# Nanobody substitutions at the surface of a DUF4123 protein

The target is a DUF4123 domain-containing protein from Burkholderiales, and the sequence used may cover just one domain. Its site combines a loop near the N-terminus with neighbouring strands, loops and a helix.

Target sequence: MMNTAHWRVQELQHHSADIAWLNAEDARRAYEVAGLHDSKTHFGLNVNTVDSIERLVFGNDAATATKWLRARMPGTQQIVVVFGEDECFLCSSVFLVENWSDIFVPSRDDAMIYSHDTPLILFYCHENEIEVGQRRVFD

Starting nanobody: QVQLVESGGGLVQAGGSLRLSCAASGFTFPINNMAWYRQAPGKEREWVAAIFPLINFTKYADSVKGRFTISRDNAKNTVYLQMNSLKPEDTAVYYCYVRSDGPYWGQGTQVTVSA

Here is the predicted structure of the unmutated complex.
């Protein structure tokens, strides 16, 4: 279990019904998965491992960004949010779409977000931008 | 349509036990995260316990750790809250919660713990 005194755990404690912080072993594995899809040339998704990448620069209108995300995260999926090696949590995709602006802080946060259930993957960038794509499926 | 129906509440003496049930329908029960909340008269609704099926994980508010256990039965589409060593401060209406295509609440079941 992640250290409950960690500042991000405390910051998000009002979402306790919807967020499960990963223990060290599972967080390390999630961090390794995230690293497979991290771009080596920009803050975003690796074009060699992720297909169909779409990008949005989030403006001051959170409702527009939320609508954009909802269209690209259909249904209810279980997703992993990776801020860092010891900062990973599980939540539903519906929760993320409804709460991204409370979770991600511009100028502070970079995060990889990937689905346990589908190839869906996203990268939130500290410049308040997001990329969405599909992890490549091998034959 | 999502439906959550709580049962098992009642009056119990301090130190006693109750098991609450939440019968669920209208969503994919085995994968959705679920929780219990409670609300005492004149207070805000507070989170009590949550269950995350994908990773077989349960978590509890500090006030109930070691006394309450959340569990589930996929065959019955039911989430349980086993409440042991009950205290008068556990007196509240208890609500079942799920986030499927949005947040949903049951109508609640009253738990009253007498001194």

Every structure here is computed, and every verdict on binding comes from a prediction of the interface, not a measurement. Residues are numbered sequentially along each chain, without an antibody numbering scheme. Target residues are labelled as such, and all others belong to the nanobody. Each trial modifies the baseline, the best design so far.

## CDR3 and the contacts around target D18

Trial 1 is P103->G, at a CDR3 proline that only grazes target E98. The variant scores far below the baseline, and the model cannot place it reliably. So light a contact hardly explains this. Proline restricts the backbone and glycine frees it, so the loop may lose a useful shape.

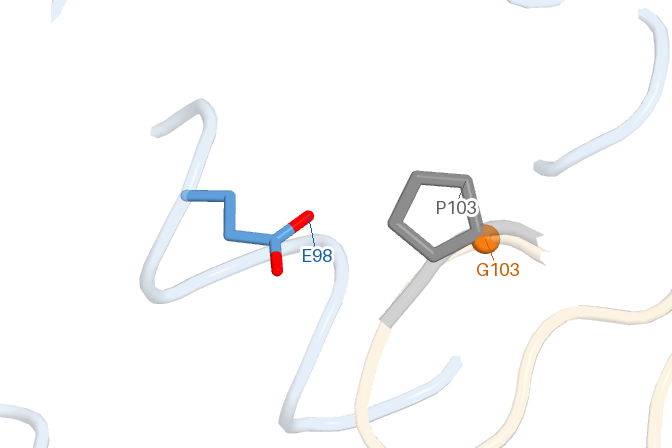
P103->G overlaid on the baseline pose near target E98, with the old side chain gray, the new one orange and target residues blue. In every panel, a dashed line is a polar contact in that particular model; the description keeps to bonds found in a majority of the models.

Trial 2 combines N32->V/F52->Y. N32 in CDR1 brushes target T76, while F52 in CDR2 rests against target D18, I19 and A20. The pair underperforms badly in silico and has no dependable binding geometry. The added hydroxyl may crowd the target loop, or valine may reshape CDR1, but the effects cannot be separated.

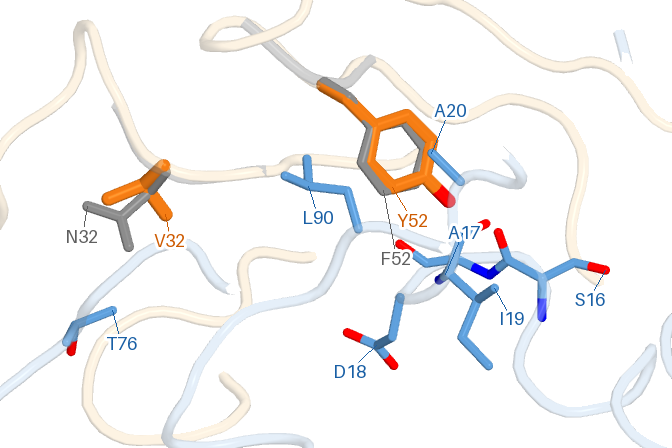
N32->V/F52->Y on the baseline pose, with target S16 to A20, T76 and L90.

Trial 3 makes I31->A/R99->K. I31 in CDR1 lies lightly against target Q78. R99 in CDR3 forms salt bridges with target D18 and E98 and leans on target V94 and F95. By the model, this variant is much less likely to bind, and its placement is uncertain. Lysine keeps the charge but lacks the broad guanidinium group that can span two carboxylates. That is a plausible cause, though shrinking I31 could also contribute.

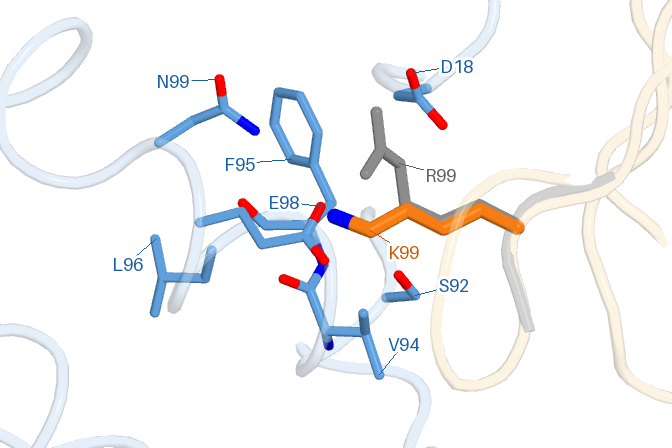
R99->K on the baseline pose, with target D18, V94, F95 and E98 among the residues drawn.

## CDR2 and the adjoining CDR1 positions

Trial 4 tests K59->E. This CDR2 lysine hydrogen-bonds to the backbone of target S16 and I19 and also sits against the serine. The substitution is predicted to destabilize the complex severely, leaving no trustworthy pose. Lysine can donate hydrogen bonds to backbone carbonyls and a carboxylate cannot, so the loss of a donor is the likely problem.

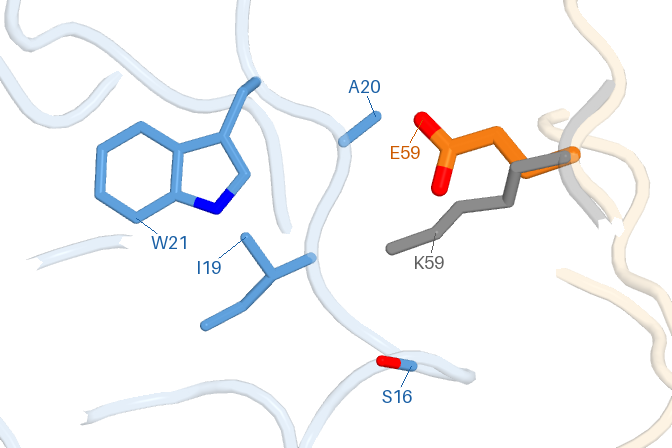
K59->E on the baseline pose, beside target S16, I19, A20 and W21.

In trial 5, F52->K/S100->H changes the ring lying on target D18 to A20 and a CDR3 serine whose backbone hydrogen-bonds to target T76. Predicted affinity falls sharply, and the docking becomes unreliable. A flexible, charged chain probably replaces the flat ring poorly, even near an aspartate. Histidine may also be too bulky at position 100.

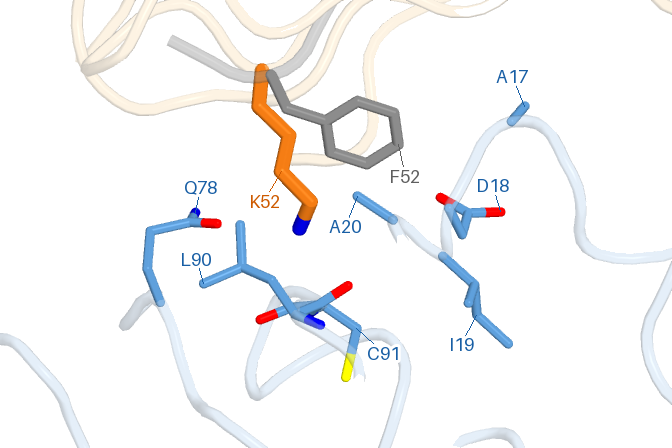
F52->K on the baseline pose, with target A17 to A20, Q78, L90 and C91.

Trial 6 is I31->L alone, at the residue that skims target Q78. It scores far below the baseline, with no well-defined complex. The contacts do not account for such a drop. Leucine is the same size but branches farther from the backbone, so CDR1 may depend on the exact shape of isoleucine.

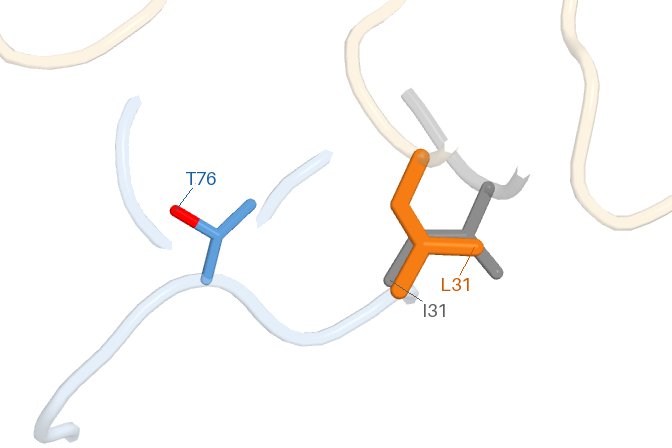
I31->L, with target T76 nearby.

Trial 7 brings together L54->R/F57->L/S100->A. In CDR2, L54 contacts target Q78 and H116, and F57 contacts target M1 and A20. S100 supplies the backbone hydrogen bond to target T76. The combination outperforms the baseline in silico, and all three substitutions are carried forward.

R54 keeps the leucine's contacts, reaches target L90, hydrogen-bonds to the backbone of target H116 and forms a salt bridge with target D117. L57 only brushes target A20 and W21, and A100 preserves the backbone bond. K59 no longer presses against target S16 but keeps its hydrogen bonds. The new charge pair is an attractive explanation, although no variant isolates it.

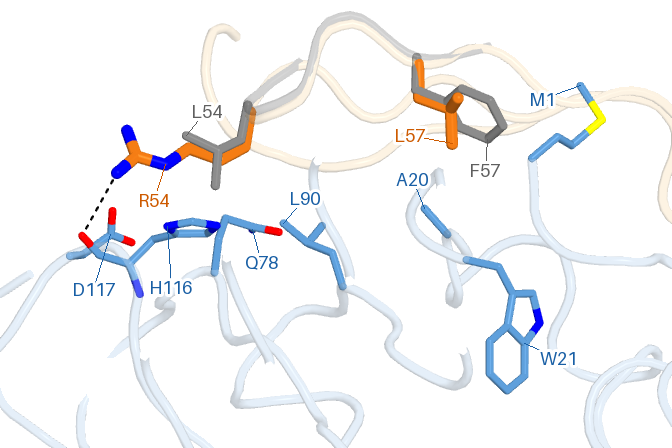
L54->R and F57->L, with target M1, A20, W21, Q78, L90, H116 and D117.

## The loops facing target A17 and T76

Trial 8 makes M34->L at a CDR1 position with no persistent contact to the target. This is expected to reduce affinity greatly. The leucine does not engage the target either, so direct contacts offer no explanation. This position usually points into the nanobody core, where a branched side chain could shift the loop above it.

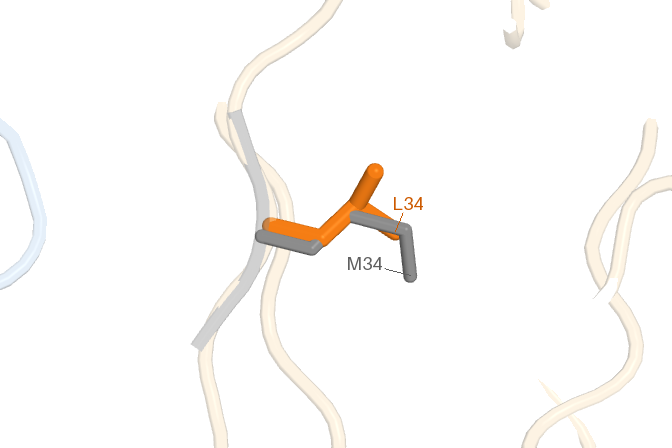
M34->L, with no target residue close enough to be drawn.

Trial 9 pairs N32->Q/P103->G, at residues that lightly touch target T76 and E98, respectively. The variant is far less likely to bind, by the model, which finds no convincing arrangement for it. P103->G was already damaging alone on the starting design, so little can be concluded about glutamine.

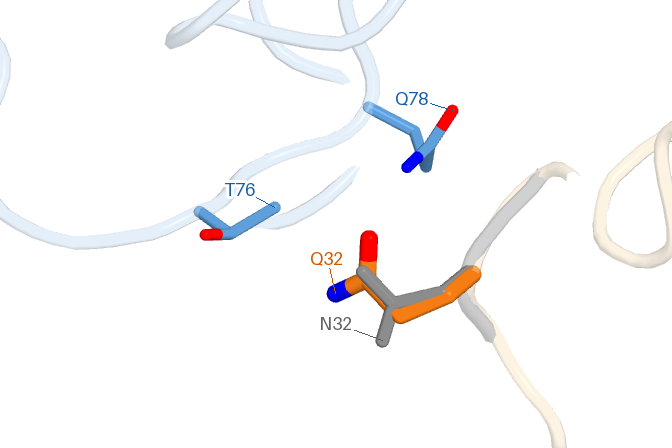
N32->Q on the baseline pose, near target T76 and Q78.

Trial 10 introduces A50->W/F52->Y/D101->F. A50 in CDR2 sits against target A17, F52 covers target D18 to A20, and D101 in CDR3 skirts target T76, V94 and E98. Together they are predicted to destabilize the complex strongly, and no pose is credible. Target A17 is already enclosed by A35, Y37, W47, A50 and Y97, so tryptophan probably has no room. The other substitutions may add to the cost.

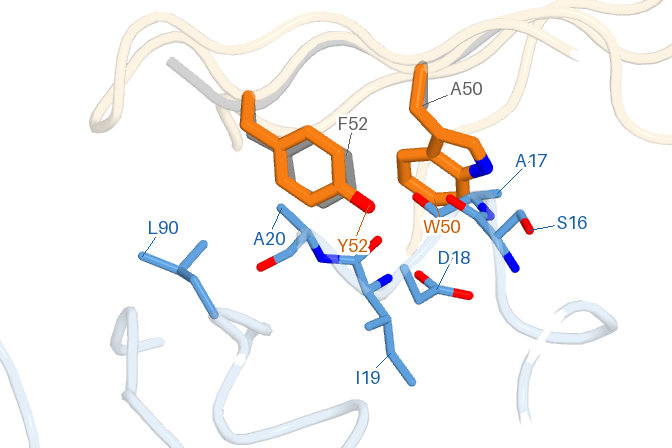
A50->W and F52->Y on the baseline pose, with target S16 to A20 and L90.

Trial 11 is I55->L/K59->I/R99->N. I55 in CDR2 meets target L90, K59 bonds to the backbone of target S16 and I19, and R99 bridges target D18 and E98. The design underperforms by a wide margin in silico, and its orientation is unresolved. Isoleucine has no side-chain donor, and asparagine is short and neutral, so both polar anchors are presumably lost. The effect of leucine at 55 cannot be read separately.

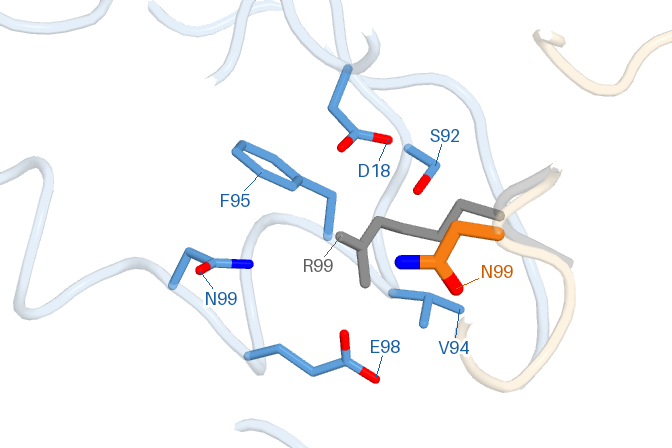
R99->N on the baseline pose, with target D18, S92, V94, F95 and E98 among the residues drawn.

Trial 12 applies I31->V/I55->T/K59->M to the residues next to target Q78, target L90 and the target S16 and I19 backbone, in that order. It scores far below the baseline and cannot be positioned with any certainty. Methionine approximates lysine's length without its amine, which again suggests a need for a donor. Trimming the two isoleucines may matter as well.

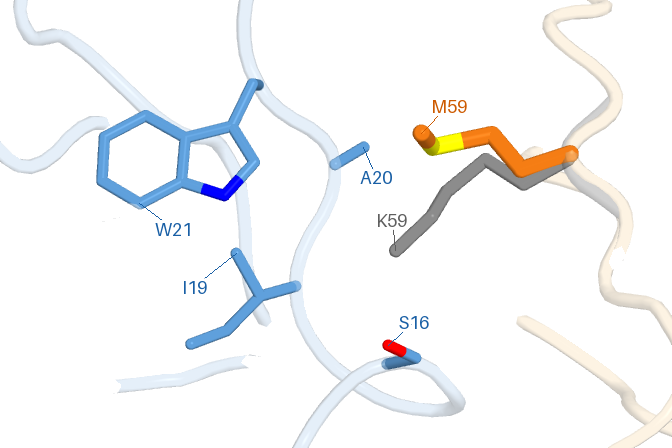
K59->M on the baseline pose, beside target S16, I19, A20 and W21.

Trial 13 combines F52->M/A100->Q/D101->L. The old residues provide the ring against target D18 to A20, the backbone bond to target T76, and glancing contacts with target T76, V94 and E98. A large loss of affinity is expected, and the modelled complex is ill-defined. Methionine is hydrophobic but offers no flat face, and glutamine may crowd position 100. Neither effect is separable from the removal of the aspartate.

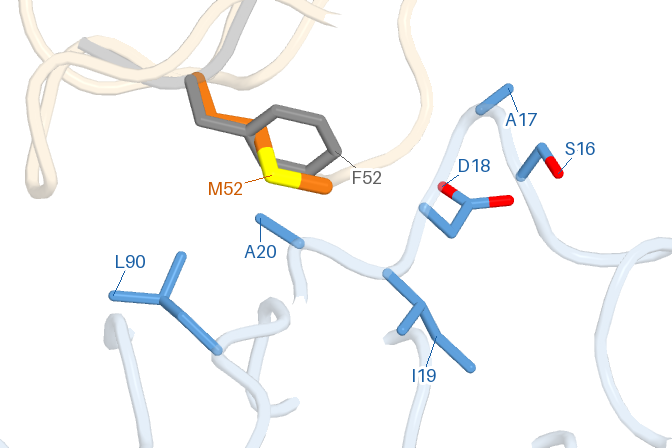
F52->M on the baseline pose, with target S16 to A20 and L90.

## CDR1 and the target strands

Trial 14 tests F29->S, at a CDR1 phenylalanine that makes no lasting contact with the target. The variant scores far above the baseline and takes its place.

S29 itself only grazes target T76, but other contacts rearrange. N32 now rests on target S92, and N33 trades its hydrogen bond to target Q78 for bonds to target D18 and the backbone of target A17. R54 loses its contact with target L90 and its bond to the backbone of target H116. Removing the large ring probably lets CDR1 settle differently, bringing N33 onto the target loop.

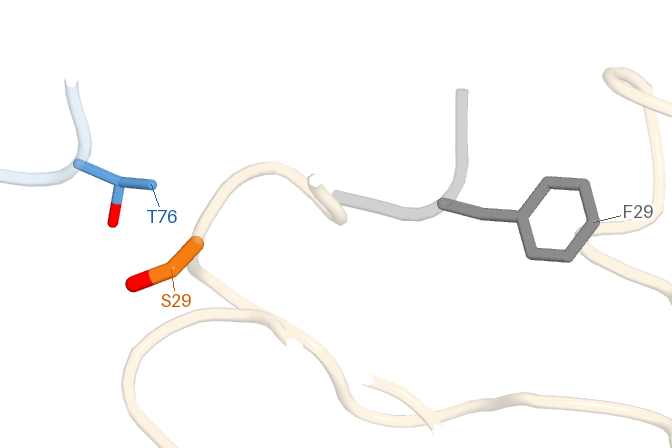
F29->S near target T76, with the previous binder overlaid on the new pose.

Trial 15 makes N32->H/M34->L. N32 now contacts target S92, while M34 still has no regular partner on the target. The pair is predicted to stabilize the complex, and both substitutions join the baseline.

H32 spreads across target Q78, C91 and S92, while L34 stays out of the interface. The imidazole plausibly covers more of these strands while remaining polar. Credit cannot be assigned to it alone, because M34->L, though harmful in trial 8, may behave differently in the rearranged CDR1.

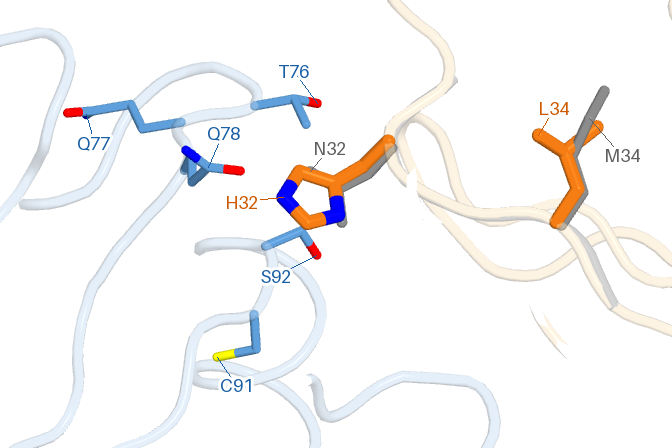
N32->H/M34->L, with target T76, Q77, Q78, C91 and S92.

Trial 16 is H32->F, replacing the ring that lies on target Q78, C91 and S92. The model finds this variant much less likely to bind and gives it no reliable placement. An aromatic ring is evidently not sufficient. Phenylalanine is larger and nonpolar, and probably suits the neighbouring glutamine and serine less well than histidine or asparagine does.

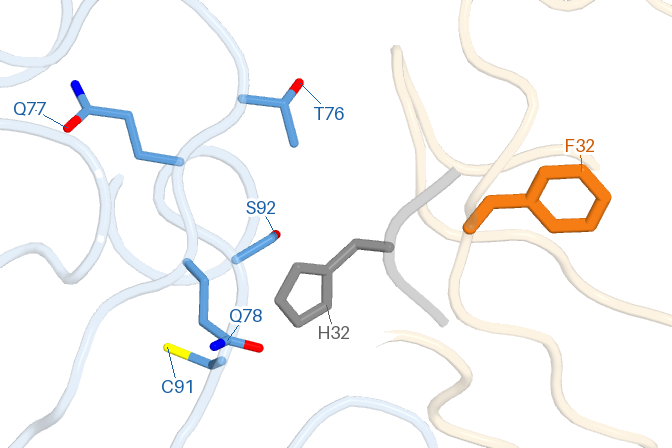
H32->F on the baseline pose, with target T76, Q77, Q78, C91 and S92.

Trial 17 pairs A35->V/R54->K. A35 in CDR1 sits against target A17, while R54 lies along target Q78 and forms the salt bridge with target D117. The variant underperforms heavily in silico, with no dependable pose. Valine may crowd target A17, and lysine may fall short of the aspartate. Either could be responsible.

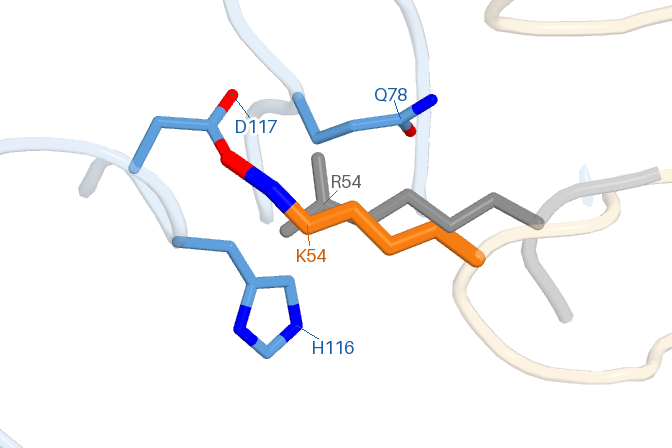
R54->K, with target Q78, H116 and D117.

## The interface as a whole

The best design is the one from trial 15, which carries F29->S/N32->H/M34->L/L54->R/F57->L/S100->A. It scores far above the starting nanobody, and its interface is predicted with confidence.

Final nanobody: QVQLVESGGGLVQAGGSLRLSCAASGFTSPIHNLAWYRQAPGKEREWVAAIFPRINLTKYADSVKGRFTISRDNAKNTVYLQMNSLKPEDTAVYYCYVRADGPYWGQGTQVTVSA

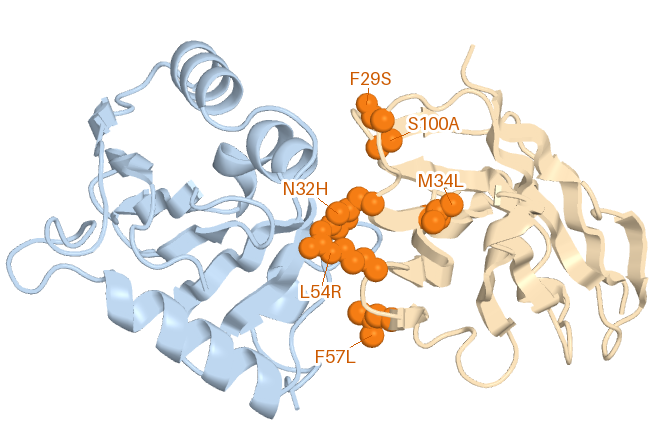
The final complex, with the target pale blue, the nanobody pale orange and side chains that differ from the start shown as orange spheres.

The predictions favor a close fit around the target loop from S16 to A20. Small alanines at 35 and 50 join Y37, W47 and Y97 around target A17, and F52 lies over the following residues. Target D18 takes hydrogen bonds from N33 and Y97 and a salt bridge from R99, which also pairs with target E98. Position 59 appears to need a long hydrogen-bond donor such as lysine for the loop's backbone.

Along the strands, the favored designs have a compact polar ring at 32, isoleucine against target L90 at 55, and arginine at 54 reaching target D117. Position 100 bonds to target T76 through its backbone, and a small side chain serves there. Residues with little direct contact matter too: the model prefers serine to phenylalanine at 29, and favors keeping I31 and P103.

The predictions argue against removing the donor at 59 or placing phenylalanine at 32. With less certainty, since these were tested only in combinations, they also discourage adding bulk around target A17, replacing F52, or exchanging either interface arginine for lysine.